Interviewer: Which surface of the target does this binder cover?

Designer: It lies along exposed β-strands of a FecR domain-containing protein from Parabacteroides sp. AD58 and reaches over to nearby helices and loops. The structures and binding effects are all computed, and only experiments could confirm them.

Interviewer: The target sequence is: MKKGSTITCFIENNAVNRKVHLEGEAFFDVYKDAKRPFIVETKDIEVRVFGTAFTVKEDLTGETKVSLLRGSVAVEKDHLLKKIKPGEMAVYSPRRKNIETKKIDACFESVWAKDTLSIEKKTLVEVMKYLEKWYDIRIIVGQNISEDHAFTFTLTDEPIEEVMRLISRISPVQYHFNEDSILVINE

The starting minibinder is: MTVLTIRARPTEGPYDYEVDVTSTDGRSDYELTFDPLRRNSLPVALRFRNADGDEDVLRFRLARR

Here is the predicted structure of the unmutated complex.
């Protein structure tokens, strides 16, 4: 069950504090300011930046994940400090009490935070991977799906049902949501 | 000190949400802008005047999930 996301901002002395508290998931694109860090505080970690595009997520498993698109990030918990580069994700595990890093496709992982989703010359299977991220849903694509069609379109606020109707006009696929609310695609 | 809390709260559909905003008190030198028409995330801009009289803006996007 999704719980939503909350940002708490603090305002003192006629200025917004450059530290915020986050519960859930948020994307930040902070202007460069080498003299003044911006800090995202979560339950478990602090994320410190000086001019960075990044995502912070408190996972349902209890882990806290920081994904870096541009700039630089330092992730801190007590005596732990981890710096990551663009294209990396830092994962804090409260069980293991450590911060590990891994490589990711940061542009793909942050697609949900963009104003538009632009698809250019993609196969149906590729399109469904983007729709999974864009709508935060699970999609199962049947094994017999034709890859003969190339899809080009841009989305903003369309519900998934409208997108599937448009796709069906181009490719003769059938689709439905199953009992687990998973979108199933078949020919 | 004013504490401003902004929440993107999921509702009935998988991409529907409501925006909850609370503040301990109001300040005359800042304003909050958000665009609830976006279904995949809530874009937020918090505008305020800094000590030099210039406008400063904090921008972020909250996941609704």
């Amino acid at each position: 069950m999704k719980k939503g996301s909350t940002i708490t901002c603090f305002i003192e002395n006629n200025a917004v504090n450059r530290k915020v508290h986050l519960e859930g998931e948020a994307f930040f694109d902070v202007y460069k300011d080498a003299k003044r860090p911006f800090i995202v505080e979560t339950k478990d970690i602090e994320v410190r930046v000086f001019g960075t595009a990044f995502t912070v997520k408190e996972d349902l498993t209890g882990e806290t994940k920081v994904s870096l698109l541009r700039g630089s990030v330092a992730v801190e918990k007590d005596h732990l400090l981890k710096k990551i580069k663009p294209g990396e994700m830092a994962v804090y595990s409260p069980r293991r009490k450590n911060i590990e890093t891994k490589k990711i496709d940061a542009c793909f992982e942050s697609v949900w935070a963009k104003d538009t989703l632009s698809i250019e010359k993609k196969t149906l299977v590729e399109v469904m991977k983007y729709l999974e991220k864009w709508y935060d849903i699970r999609i199962i694509v049947g094994q017999n799906i034709s890859e003969d069609h190339a899809f080009t379109f841009t989305l903003t606020d369309e519900p998934i049902e409208e997108v599937m109707r448009l796709i069906s006009r181009i490719s003769p696929v059938q689709y439905h949501f199953n009992e687990d609310s998973i979108l199933v695609i078949n020919e | 000190m004013t504490v401003l809390t902004i929440r993107a709260r999921p509702t009935e559909g998988p991409y529907d949400y409501e925006v909850d905003v609370t503040s301990t008190d109001g300040r005359s030198d800042y304003e909050l802008t958000f665009d609830p028409l976006r279904r995949n995330s809530l874009p937020v801009a918090l505008r305020f005047r800094n000590a030099d009289g210039d406008e400063d803006v904090l921008r972020f996007r909250l996941a609704r999930r």

How do they fit together?

Designer: The binder's first strand pairs with the target strand running from S5 to I11, and its fifth strand pairs with target E25 and F27. Binder loops meet the region around target W112, W134 and D157.

Interviewer: What does D52R do, in a binder loop?

Designer: Predicted affinity is about the same, so the starting design stays. Neither side chain keeps a steady contact with the target, which may be why reversing the charge matters so little.

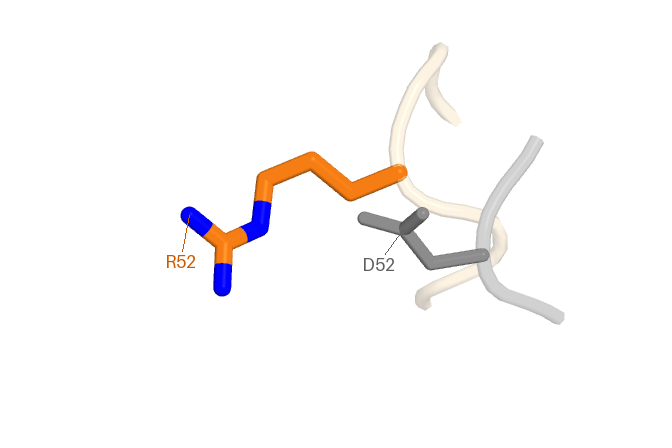
D52R has no target residue near enough to draw; close-ups show the old side chain in gray, the new in orange and target residues in blue. Here and below, any dashes link polar atoms that lie close in one sampled model; a bond that most other predictions lack is treated as absent in the text.

Interviewer: And L4M, in the first strand?

Designer: Predicted affinity falls. Both residues make a backbone hydrogen bond with target C9, so the contacts don't explain it. Methionine's greater flexibility may be a cost.

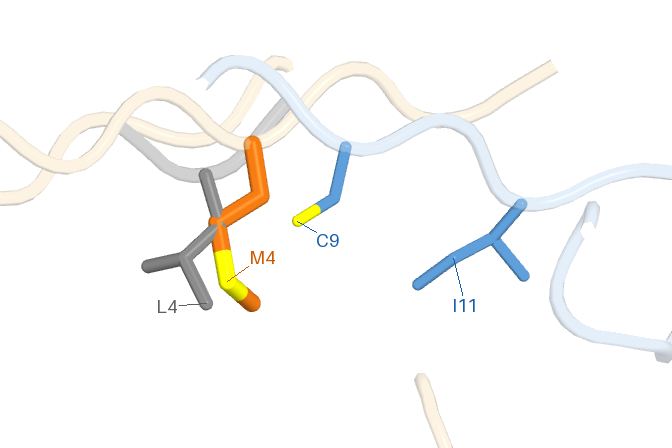
L4M is shown with target C9 and I11.

Interviewer: What about F60Y, in the fifth strand?

Designer: That design comes out far behind in the prediction. Binder F60 rests against target I7 and F28, whereas the tyrosine version cannot be placed reliably. A hydroxyl probably suits this hydrophobic spot poorly.

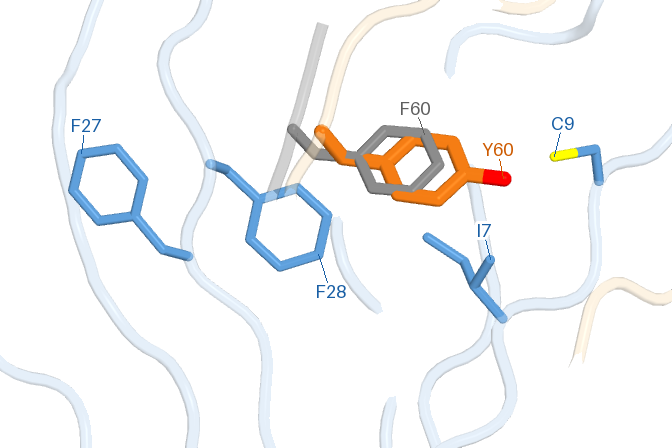
F60Y is shown with target I7, C9, F27 and F28.

Interviewer: And F60W?

Designer: Predicted affinity falls, though less steeply, and the placement is again uncertain. Both replacements are larger than phenylalanine and add a polar group, so the space by target I7 and F28 may tolerate little of either.

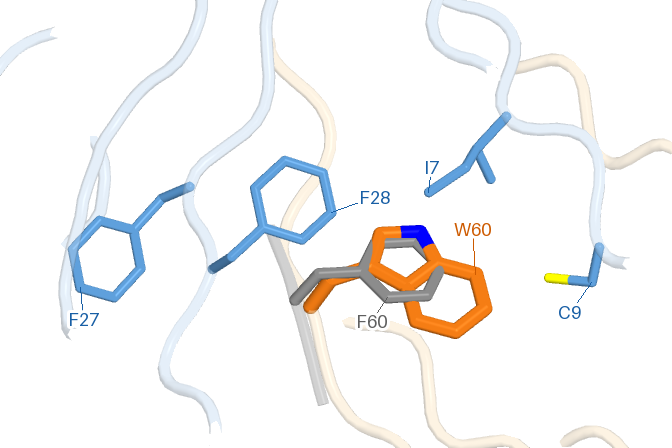
F60W appears beside target I7, C9, F27 and F28.

Interviewer: What happens with T2I and I6H together?

Designer: The pair comes out behind in the prediction. The binder's first strand slips by two residues: position 2 pairs with target C9 instead of I11, and position 6 with S5 instead of I7. The new register may fit less well, but neither swap can be singled out.

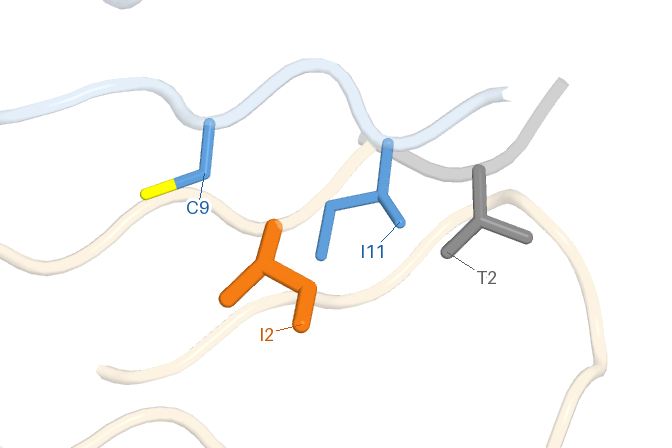
T2I is shown with target C9 and I11, with the old binder overlaid on the new pose.

Interviewer: How does N40G fare, in a loop?

Designer: Predicted affinity falls. Binder N40 hydrogen-bonds to the backbone of target W112 and K114 and leans on W134, while glycine only grazes the surface. Binder R38 and R39 also lose their links to target D157, although R39 finds K114 and W134. The asparagine may help position this loop.

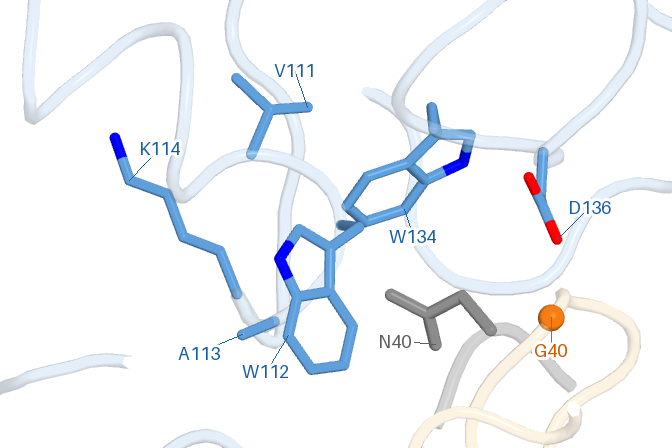
N40G is shown with target V111, W112, A113, K114, W134 and D136.

Interviewer: What about L4V with R49T?

Designer: Predicted affinity rises, making this the best design so far. Binder V4 keeps the backbone bond to target C9. In the fourth strand, binder R49 only brushes target N14, and T49 has no lasting contact. Binder I6 gains packing against target I7, and F60 against C9, while T2 loses its packing against I11. Valine and threonine both favor strands and may steady the sheet, but their contributions can't be separated.

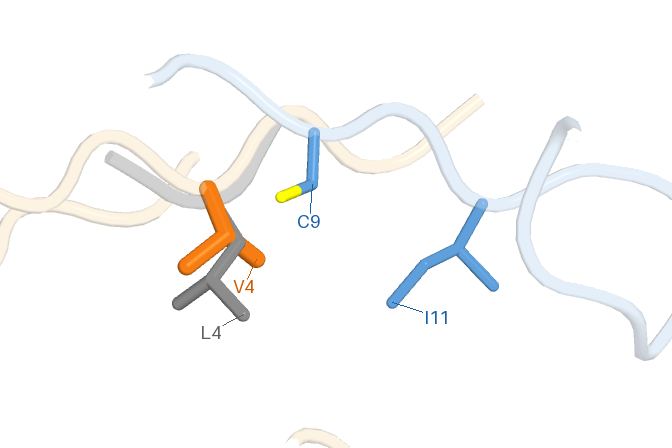
L4V is shown with target C9 and I11.

Interviewer: With those carried forward, what does R7K do?

Designer: Predicted affinity falls sharply. Binder R7 hydrogen-bonds to the backbone of target K3 and lies against T6. Lysine keeps only the T6 contact. The charge is unchanged, so arginine's reach and hydrogen-bonding geometry probably matter.

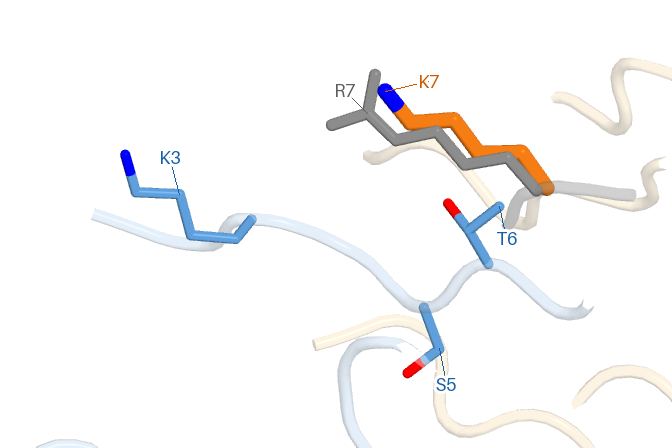
R7K appears beside target K3, S5 and T6.

Interviewer: And L46D with F48Y, in the fourth strand?

Designer: They come out far behind in the prediction. Binder L46 lies against target C9, and F48 against A15 and V16, but the new design has no dependable placement. Adding a charge and a hydroxyl to a nonpolar patch is plausibly costly, though either swap could be responsible.

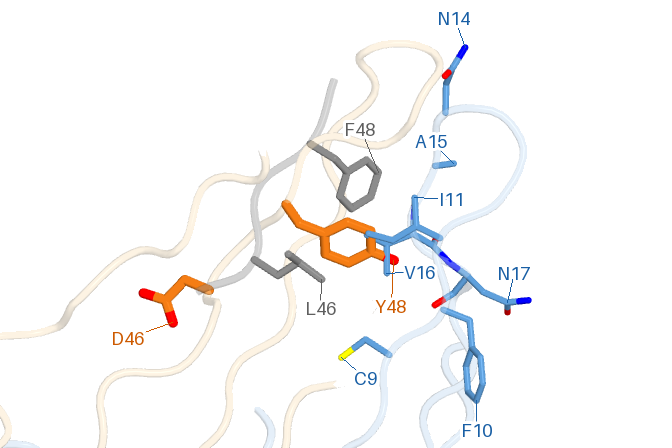
F48Y and L46D are overlaid on the earlier pose, with target C9, F10, I11, N14, A15, V16 and N17.

Interviewer: What about V4Y with Y15V?

Designer: There is a large fall in predicted affinity. Beforehand, binder V4 pairs with target C9, and the loop residue Y15 touches target Y135 and I160. Afterward, the binding mode is uncertain. Crowding at position 4 or the loss of the ring at 15 could each contribute.

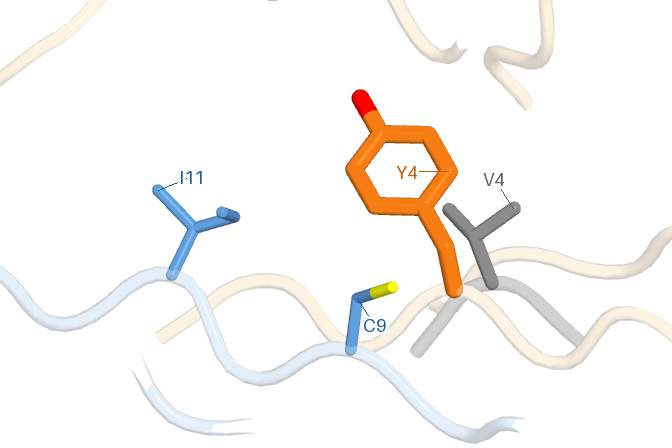
V4Y is shown with target C9 and I11.

Interviewer: How does F48V do?

Designer: It comes out ahead in the prediction and becomes the best design so far. Binder F48 contacts target A15 and V16, while valine meets I11, N14 and V16. Binder T2 and L46 also gain packing against target I11, though R7 loses T6 and Y15 loses Y135. A compact hydrophobic side chain may let the sheet settle closer.

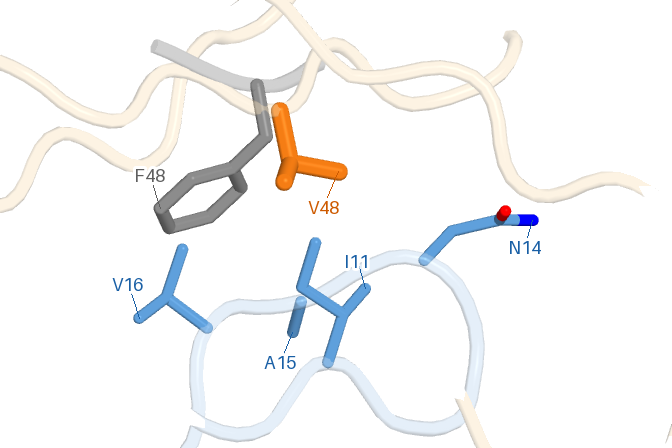
F48V appears with target I11, N14, A15 and V16.

Interviewer: Building on that, what about A8Q in the first strand?

Designer: Predicted affinity falls. The backbone bond from position 8 to target S5 survives, but binder A63 loses its backbone pairing with S5, and R65 loses contact with target K2 and K133. The longer side chain may disturb the binder's nearby C-terminal end.

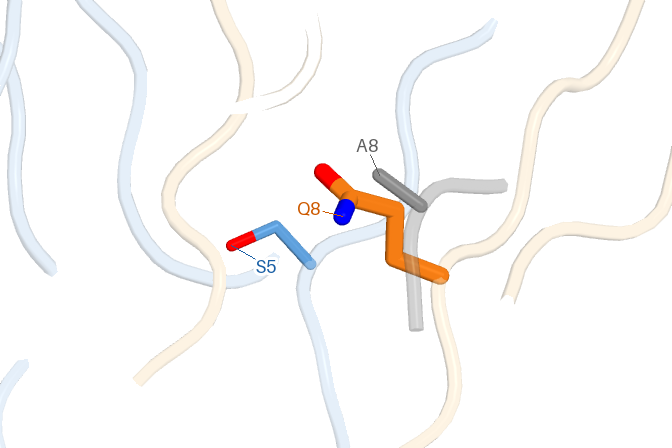
A8Q is shown with target S5.

Interviewer: And D56S, in the fifth strand?

Designer: Predicted affinity rises, and this is now the best design so far. Binder D56 starts out in a salt bridge with target R36, but by this stage it touches V16 and hydrogen-bonds to its backbone. Serine keeps both V16 interactions and adds A15. Binder V48 also reaches target A15, and L58 reaches C9. A small, neutral hydrogen-bonding group seems to suit this nonpolar edge.

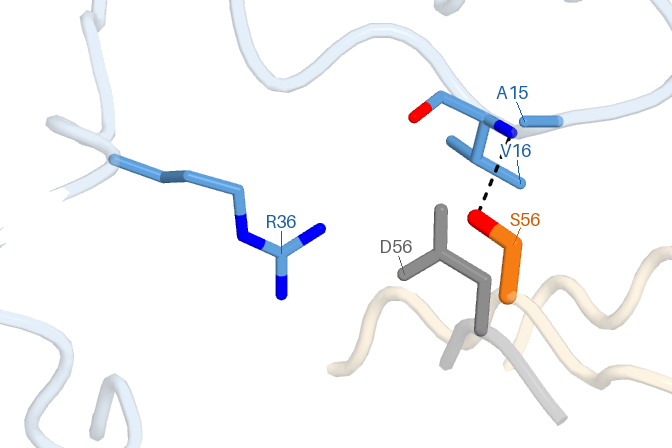
D56S is shown with target A15, V16 and R36.

Interviewer: From there, what do R7K and R64D do together?

Designer: The design comes out behind in the prediction. Binder position 7 again loses its bond to target K3 and only skims S5 and T6. Near the binder's tail, position 64 hardly meets target G4 with either side chain. Binder R39 also loses its backbone bond to target D157. The fall fits the earlier R7K result, but doesn't isolate R64D.

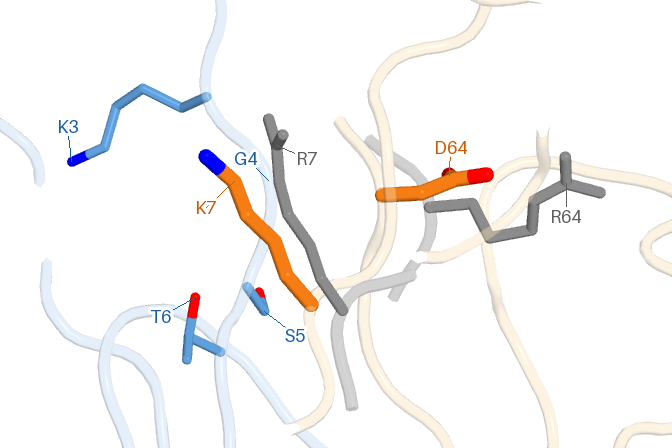
R7K and R64D appear with target K3, G4, S5 and T6.

Interviewer: And R64D alone?

Designer: Predicted affinity falls steeply. The aspartate touches target K3 and the binder moves, losing the contacts of T2 with target I11, T5 with T8, and R38 with D115. An acid near target lysines looks attractive, but it may draw the binder out of position. The contacts don't explain why it fares worse alone than with R7K.

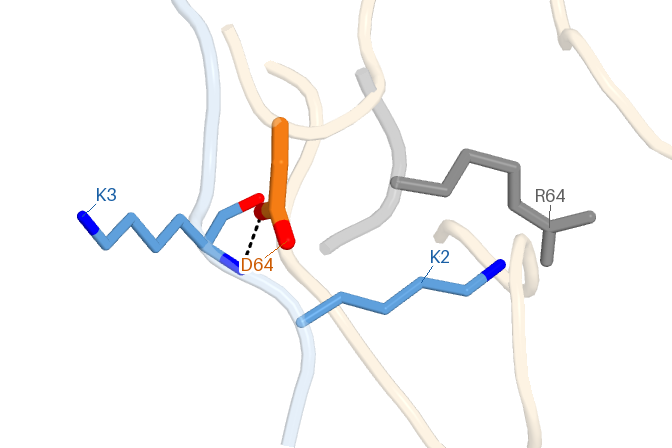
R64D is shown with target K2 and K3, with the old binder overlaid on the new pose.

Interviewer: What about T2L?

Designer: It comes out far behind in the prediction. Leucine keeps threonine's backbone bond and packing with target I11. Elsewhere, binder I6 loses its packing against target I7, L58 loses C9, and R39 loses its bond to D157. Threonine may hold the strand's end in a better shape, though the local contacts don't show that.

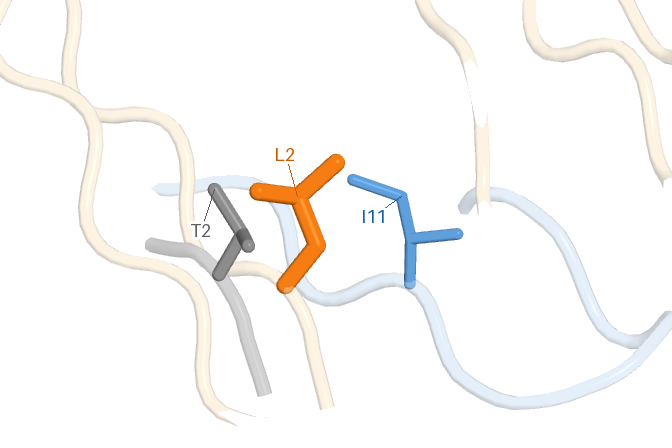
T2L is shown with target I11.

Interviewer: Which design is best overall?

Designer: The one carrying L4V, F48V, R49T and D56S. Its predicted affinity is far above the start's, and its interface is modelled with confidence.

Its sequence is: MTVVTIRARPTEGPYDYEVDVTSTDGRSDYELTFDPLRRNSLPVALRVTNADGDESVLRFRLARR

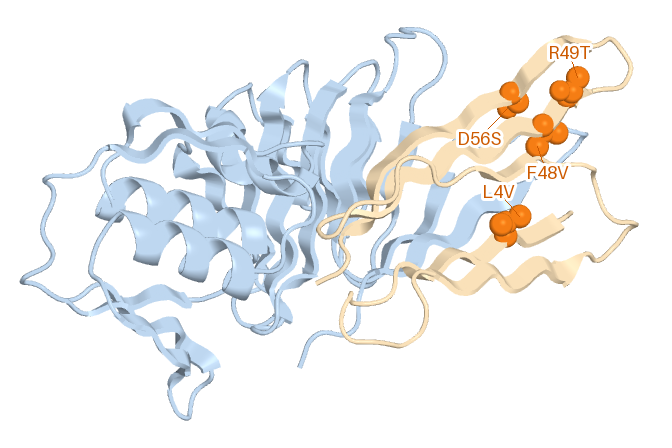
The final complex shows the target in pale blue, the binder in pale orange and the changed side chains as orange spheres.

Interviewer: So what does this target want from a binder?

Designer: The predictions favor backbone pairing on both sides: binder positions 2, 4, 6 and 8 with target I11, C9, I7 and S5, and positions 61 and 63 with F27 and E25. The first strand does best with threonine at 2, alanine at 8 and arginine at 7 to reach target K3. Valine at 4 fits too, though its gain comes paired with T49.

Between those strands, they favor nonpolar side chains of the right size. Binder F60 meets target I7, C9 and F28, while L46, a compact V48 and L58 cover the patch around C9, I11 and V16, with a small, neutral S56 at its edge. Farther out, they favor keeping binder N40 by target W134, alongside the modelled salt bridges from R38, R61 and R65 to target acids.

They count against larger or more polar rings at 60, glutamine at 8, glycine at 40 and aspartate at 64, and probably against charge in the hydrophobic patch. Even mild-looking swaps such as R7K and T2L carry a large predicted cost.